# A nanobody against a Rap1a immunity protein domain from Devosia

The target is a Rap1a immunity protein domain-containing protein from Devosia.

Target sequence: MRGLALTATLFLVSPVAAEEPSAWQQQKCALYIDAWARALDSIGSDDINYNFLATNENFIASGCTEQIAICPRSNQERDIADLITLVMMNEGAASTFLPFRCPAE

Starting nanobody, numbered sequentially along the chain: QVQLVESGGGLVQPGGRLRLSCAASGFDFSKFEMQWYRQSPGTERELVAAILPLTGIADYGDSVKGRFTISRDNAKTTVYLEMNSLKPEDTATYYCSASVRDTQYWGRGTQVTVSS

The two are predicted to dock like this:
Amino acid sequence: MRGLALTATLFLVSPVAAEEPSAWQQQKCALYIDAWARALDSIGSDDINYNFLATNENFIASGCTEQIAICPRSNQERDIADLITLVMMNEGAASTFLPFRCPAE
Amino acid sequence: QVQLVESGGGLVQPGGRLRLSCAASGFDFSKFEMQWYRQSPGTERELVAAILPLTGIADYGDSVKGRFTISRDNAKTTVYLEMNSLKPEDTATYYCSASVRDTQYWGRGTQVTVSS
Repeated sequence: MRGLALTATLFLVSPVAAEEPSAWQQQKCALYIDAWARALDSIGSDDINYNFLATNENFIASGCTEQIAICPRSNQERDIADLITLVMMNEGAASTFLPFRCPAE
Repeated sequence: QVQLVESGGGLVQPGGRLRLSCAASGFDFSKFEMQWYRQSPGTERELVAAILPLTGIADYGDSVKGRFTISRDNAKTTVYLEMNSLKPEDTATYYCSASVRDTQYWGRGTQVTVSS
């Protein structure tokens, strides 16, 4: 009777590494940054809550990858979100790339 | 490793002014929000001021609006707090803070005492 050799198959557990974003992801974030700056310049910031600004800048700092909800509440915030959404979707970004959504009650 | 080192605290008379500095290292300073907090004995730590990295837009606690100004210098990786018209109730330990991704980092604090 041949002895059964137990071969331990080493599953190479890939390290959880921060992979470099794809060229398209990098392009989308660059477009978002440009759209953000232009929207603030065009629409203004007089009626913008600090948290709306901070959450957008945090999204950008993550490389536009953080899964967050940025809820526009003022008229200026909604106008900014609408303008950025239009620009980004016109450039071919999926709606799921955009962070503008309001939490359900 | 993230380091935040406050300086510029001291004793000042009511109505006086001070400028606090916070030297930051160990992270990409230009990408992250910076804040000043303060705490008196027996109280909770409270936000004094915050400043955004891209727009430079600032927010202030109600009790310091119009008297304090936060600013940042990305070239020197330093955040400042200009404190004017100081009152005895401004007496506290002042802490520099940085929001780096999902983690908030703190300096050791600098004491500000407003007393005649």

All structures and outcomes here are computed predictions, not measurements.

## Around target Tyr50 and Glu57

Step 1 makes three changes to the binder, E33L, I57K and D59M, with the starting design as the reference. Binder Glu33, in CDR1, hydrogen-bonds to target Tyr50 and rests against it. In CDR2, Ile57 contacts target Leu53, and Asp59 lies against target Tyr50. The variant ranks far worse. It has no reliable placement on the target, so new contacts cannot be read. A charged lysine may suit the nonpolar Leu53 poorly, but the three effects cannot be separated.

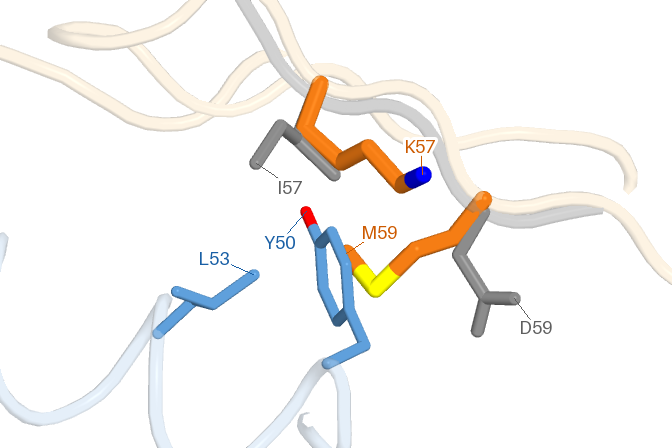
I57K and D59M are overlaid on the reference pose near target Tyr50 and Leu53, with old side chains gray, new ones orange and target residues blue. Dashes in these pictures mark polar contacts in a single prediction; the text goes by what most predictions agree on, which may be fewer bonds.

Step 2 combines I51F, L54R and T55A in CDR2. Binder Ile51 only grazes target Tyr50. Leu54 sits against target Glu57 and Ile60 and makes a backbone hydrogen bond to that glutamate, while Thr55 bonds to it through both backbone and side chain. This combination underperforms badly in silico, leaving the binding mode uncertain. Alanine lacks a hydroxyl and arginine puts charge into a packing position, so either could contribute.

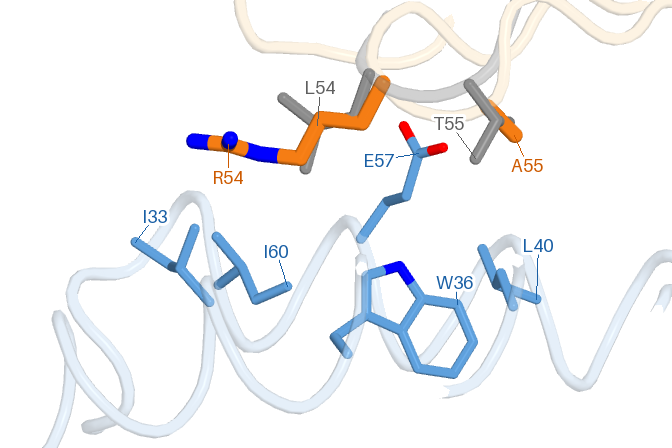
L54R and T55A are shown with target Trp36, Leu40, Glu57 and Ile60.

Step 3 changes only binder Thr55, the hydrogen-bond partner of target Glu57, with T55N. The change is predicted to destabilize the complex greatly, and no dependable pose emerges. Asparagine can donate hydrogen bonds too, but its amide reaches farther than a hydroxyl does, so the geometry probably matters as well as the polarity.

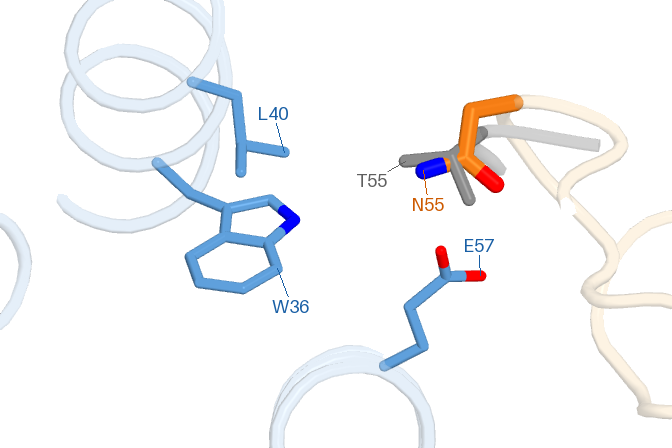
T55N is overlaid on the reference pose near target Trp36, Leu40 and Glu57.

## Binder position 52 and the target helix

Step 4 is L52F. Binder Leu52, in CDR2, nestles against a helical stretch of the target formed by Tyr50, Leu53, Ala54 and Glu57. Phenylalanine ranks far below the reference, with no trustworthy docking. It keeps the position hydrophobic, but its rigid ring may be too bulky for the space.

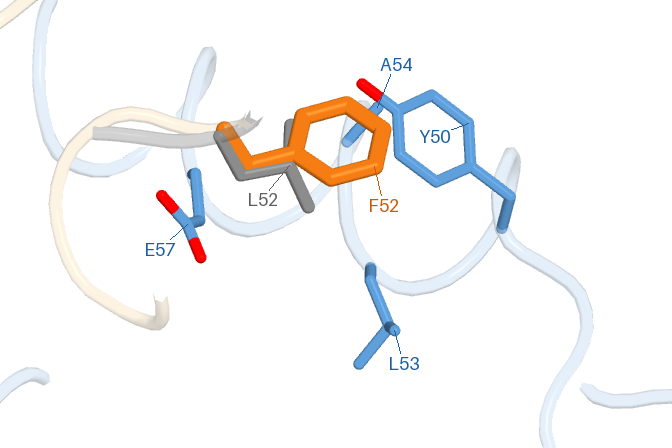
L52F is overlaid on the reference pose beside target Tyr50, Leu53, Ala54 and Glu57.

Step 5 replaces the same leucine, at the same helix contact, by L52D. The variant underperforms by a wide margin in silico and cannot be placed with confidence. Aspartate branches much as leucine does, but would bury a negative charge against a largely nonpolar surface and close to target Glu57.

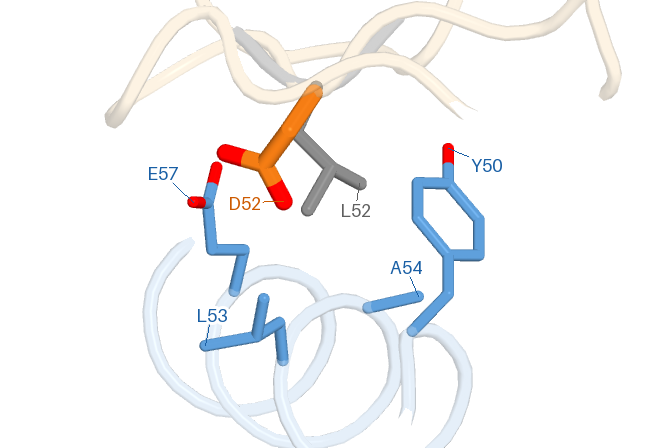
L52D is overlaid on the reference pose beside target Tyr50, Leu53, Ala54 and Glu57.

Step 6 offers that stretch of helix a flexible hydrophobic side chain of about leucine's size, through L52M. The prediction is a strongly destabilized complex whose arrangement is unresolved. Size and hydrophobicity are apparently not enough, which suggests that the site selects for leucine's forked shape.

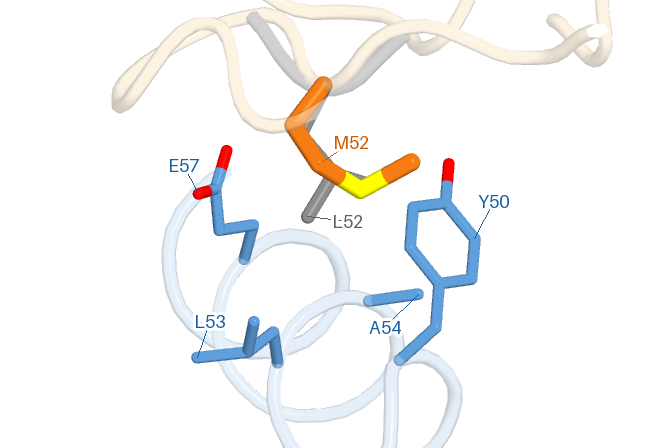
L52M is overlaid on the reference pose beside target Tyr50, Leu53, Ala54 and Glu57.

## The CDR1 side of the interface

Step 7 makes E33V, replacing the binder glutamate that both touches and hydrogen-bonds to target Tyr50. It ranks much worse, and the model finds no convincing pose. Valine is shorter, is branched next to the backbone and cannot make the side-chain bond. This change alone does not tell us which difference matters.

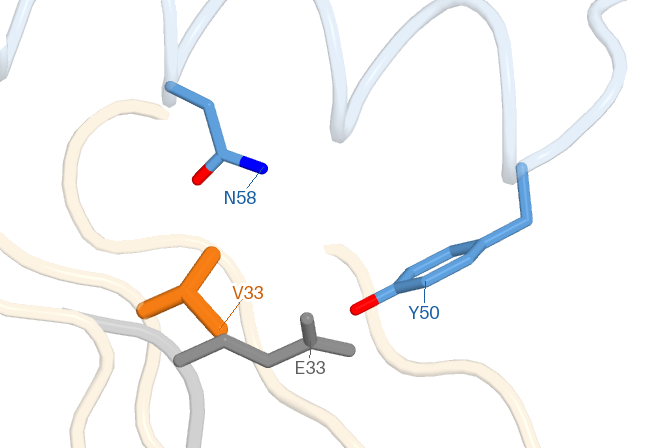
E33V is shown with target Tyr50 and Asn58.

Step 8 pairs K31L with E33S. Binder Lys31 just brushes target Ala61, and Glu33 engages target Tyr50 as before. In silico the pair underperforms severely, with no well-defined interface. Serine, like valine, may be too short for position 33, although K31L could share the responsibility.

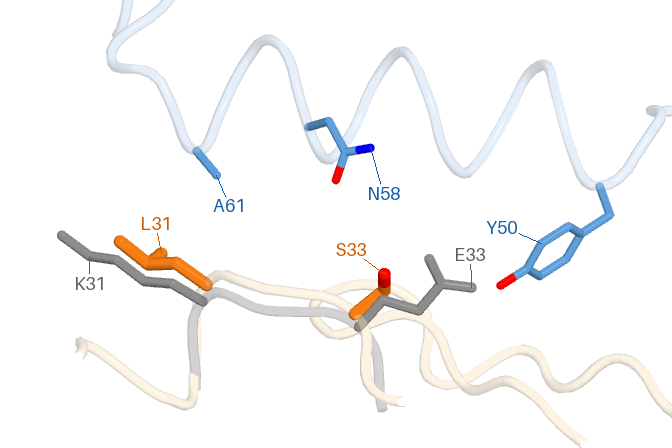
K31L and E33S are shown with target Tyr50, Asn58 and Ala61.

## CDR2 and CDR3 along the target helix

Step 9 introduces L54I and I57F. Binder Leu54 lies against target Glu57 and Ile60, and binder Ile57 against target Leu53. The variant ranks worse, and its position on the target is uncertain. An aromatic ring at binder position 57 is the larger departure and might crowd the interface, but neither change is tested alone.

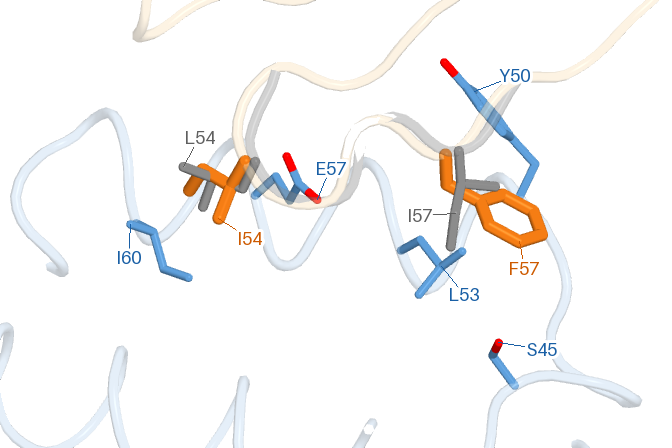
L54I and I57F are shown with target Ser45, Tyr50, Leu53, Glu57 and Ile60.

Step 10 brings together I51F, A58M and R101L. Binder Ile51 and Ala58 only skim target Tyr50, and Arg101, in CDR3, has no consistent contact with the target. The variant outperforms the starting design in silico and becomes the reference, with all three changes carried forward. Binder Phe51 and Met58 still hardly reach the tyrosine, whereas Leu101 packs against target Asn58 and Ser62 and makes a backbone hydrogen bond to that asparagine. This new foothold is a plausible source of the gain, though R101L is not isolated.

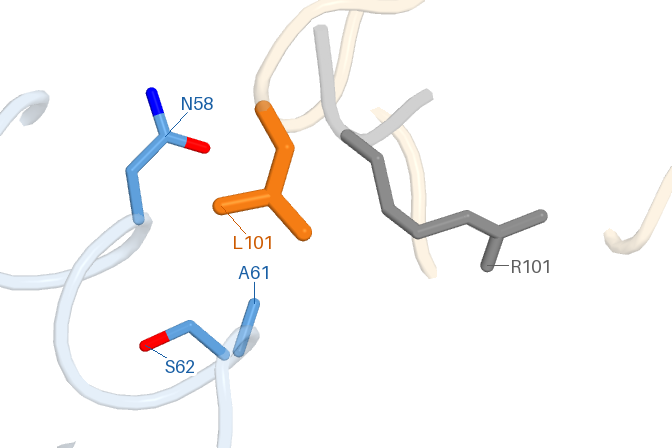
R101L is shown with target Asn58, Ala61 and Ser62.

## The contact at target Tyr50 and Ala54

Step 11 applies L52T to the new reference, where binder Leu52 still meets target Tyr50, Leu53, Ala54 and Glu57. A large destabilization of the complex is predicted, and the pose becomes unreliable. Threonine is smaller and partly polar, so it probably covers the helix poorly.

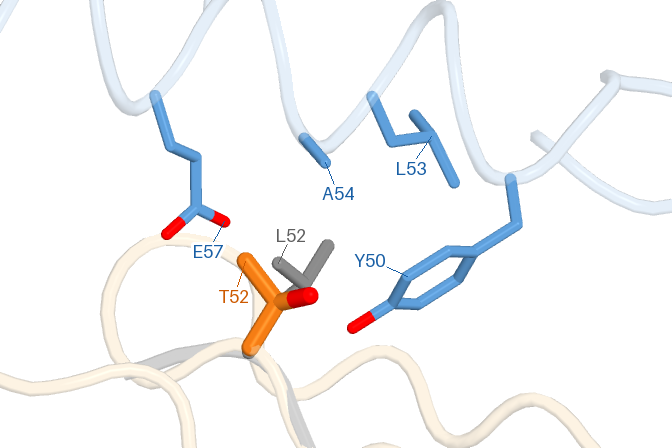
L52T is overlaid on the reference pose beside target Tyr50, Leu53, Ala54 and Glu57.

Step 12 puts threonine's nonpolar look-alike against the same target residues, with L52V. It too ranks far worse and yields no credible complex. Polarity therefore cannot be the whole explanation. Taken together, the substitutions suggest that both the length and the branching of leucine matter.

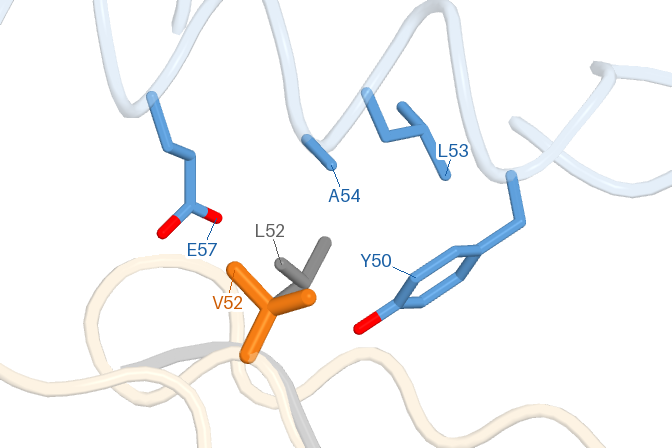
L52V is overlaid on the reference pose beside target Tyr50, Leu53, Ala54 and Glu57.

Step 13 is A50P, at a small CDR2 residue of the binder that lies against target Tyr50. The variant underperforms heavily in silico, with no settled binding mode. Proline removes a backbone NH and restricts the chain, so it may distort the strand leading to binder Leu52.

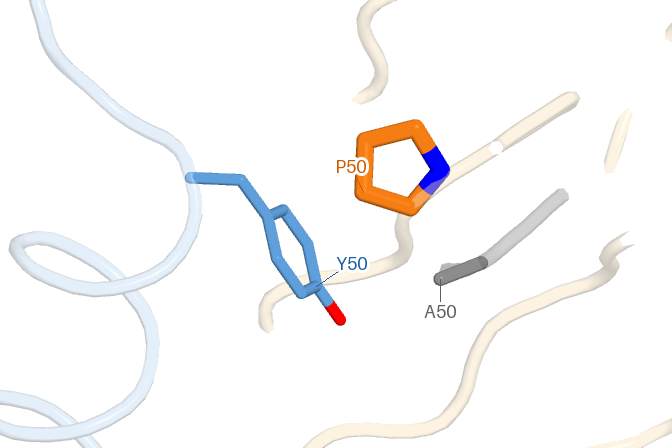
A50P is shown with target Tyr50.

## The CDR2 tip and target Glu57

Step 14 combines L54D and D59E. Binder Leu54 touches target Glu57 and makes a backbone hydrogen bond to it, while Asp59 rests on target Tyr50. These changes are predicted to destabilize the complex substantially, and no new contacts can be assigned. Repulsion between binder Asp54 and target Glu57 is a reasonable guess, but the longer side chain at binder position 59 may also count.

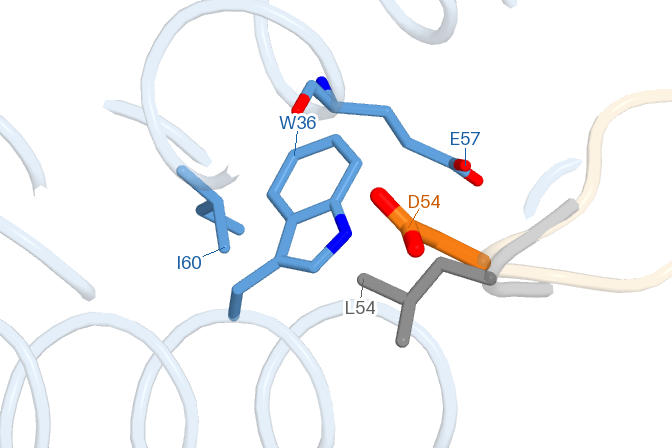
L54D is overlaid on the reference pose near target Trp36, Glu57 and Ile60.

Step 15 makes L54I and T55S. Both old residues hydrogen-bond to target Glu57, and Leu54 also packs against it. The pair ranks better and is carried forward as the reference. Binder Ile54 keeps its predecessor's contacts and reaches target Ile60, a contact the previous reference lacked. Ser55 preserves both the backbone and side-chain bonds to target Glu57. Added nonpolar packing with a retained hydroxyl may explain the gain, though the credit cannot be divided. Since L54I is accommodated here, I57F becomes the likelier cause of the loss in step 9.

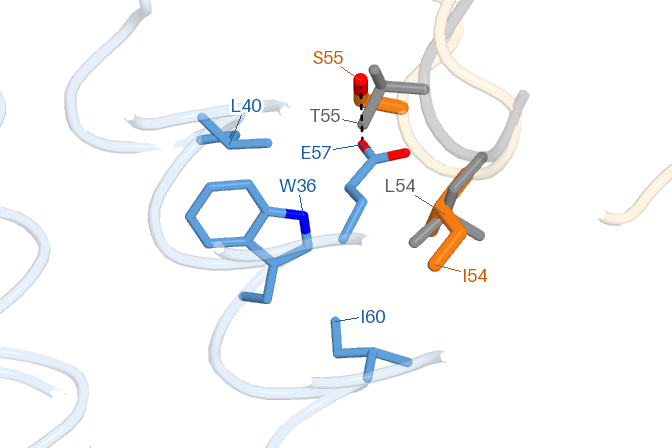
L54I and T55S are shown with target Trp36, Leu40, Glu57 and Ile60.

## The residues flanking target Tyr50

Step 16 is F51I, restoring the original binder residue where phenylalanine makes only glancing contact with target Tyr50. The reversion outperforms the reference in silico and replaces it. Isoleucine touches the tyrosine just as lightly, so the contacts do not explain the result. It does suggest that the gain in step 10 came from A58M, R101L or both.

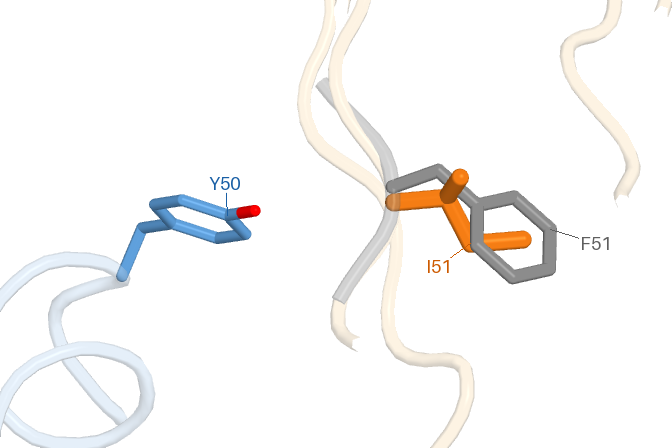
F51I is shown with target Tyr50.

Step 17 makes E33M, at the binder glutamate that still packs against and hydrogen-bonds to target Tyr50. The change is predicted to stabilize the complex and is kept. Met33 loses the hydrogen bond and only brushes target Tyr50 and Ala54. Elsewhere, binder Leu52 and Ile57 gain backbone hydrogen bonds to target Tyr50, and Ile57 now packs against it, so the benefit may come from CDR2 settling around the tyrosine. The glutamate's bond is evidently dispensable in this design. Methionine shares glutamate's long chain, unbranched near the backbone, which may explain why it fares differently from valine and serine, although those were tried on the starting design.

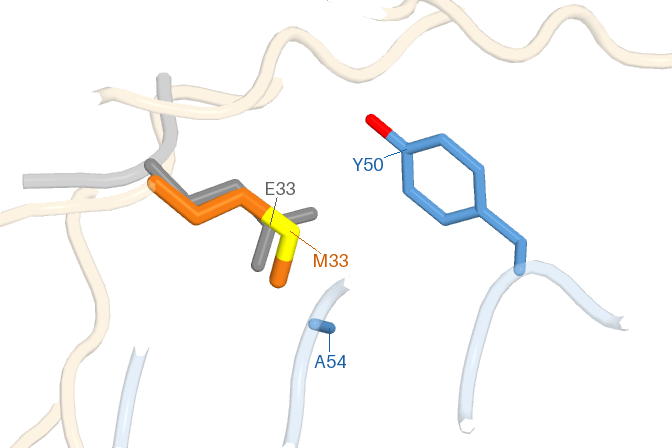
E33M is shown with target Tyr50 and Ala54.

## The assembled interface

The design from step 17 is the best overall. It carries E33M, L54I, T55S, A58M and R101L, ranks far better than the start, and has a confidently predicted interface.

Final sequence: QVQLVESGGGLVQPGGRLRLSCAASGFDFSKFMMQWYRQSPGTERELVAAILPISGIMDYGDSVKGRFTISRDNAKTTVYLEMNSLKPEDTATYYCSASVLDTQYWGRGTQVTVSS

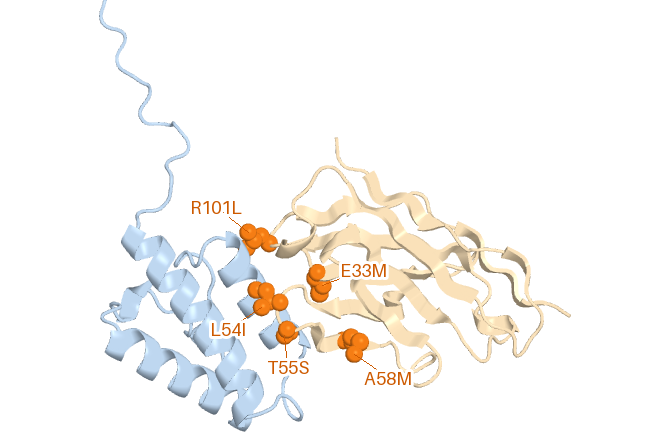
The whole final complex is shown with the target pale blue, the binder pale orange and the side chains that differ from the start as orange spheres.

The predictions favor a binder whose CDR2 fits closely along the target helix, anchored at Tyr50 and Glu57. Around target Tyr50, they favor leucine at binder position 52, where every replacement ranks far worse, along with alanine at 50, isoleucine at 51 and methionine at 33. Binder Ile57 packs against target Leu40, Tyr50 and Leu53, and Asp59 also rests on the tyrosine. Both were changed only in combinations, so their requirements are less certain.

At target Glu57, the predictions favor a short hydroxyl side chain at binder position 55 and a branched aliphatic one at 54, which can also reach target Ile60. Farther along the helix, binder Lys31 contacts target Ala61, and leucine at 101 appears to suit target Asn58 and Ser62.

The changes to avoid are any replacement of binder Leu52, proline at 50, asparagine at 55 and valine at 33. On the weaker evidence of combined changes, the predictions also disfavor serine at 33, charge at 54, and lysine or phenylalanine at 57.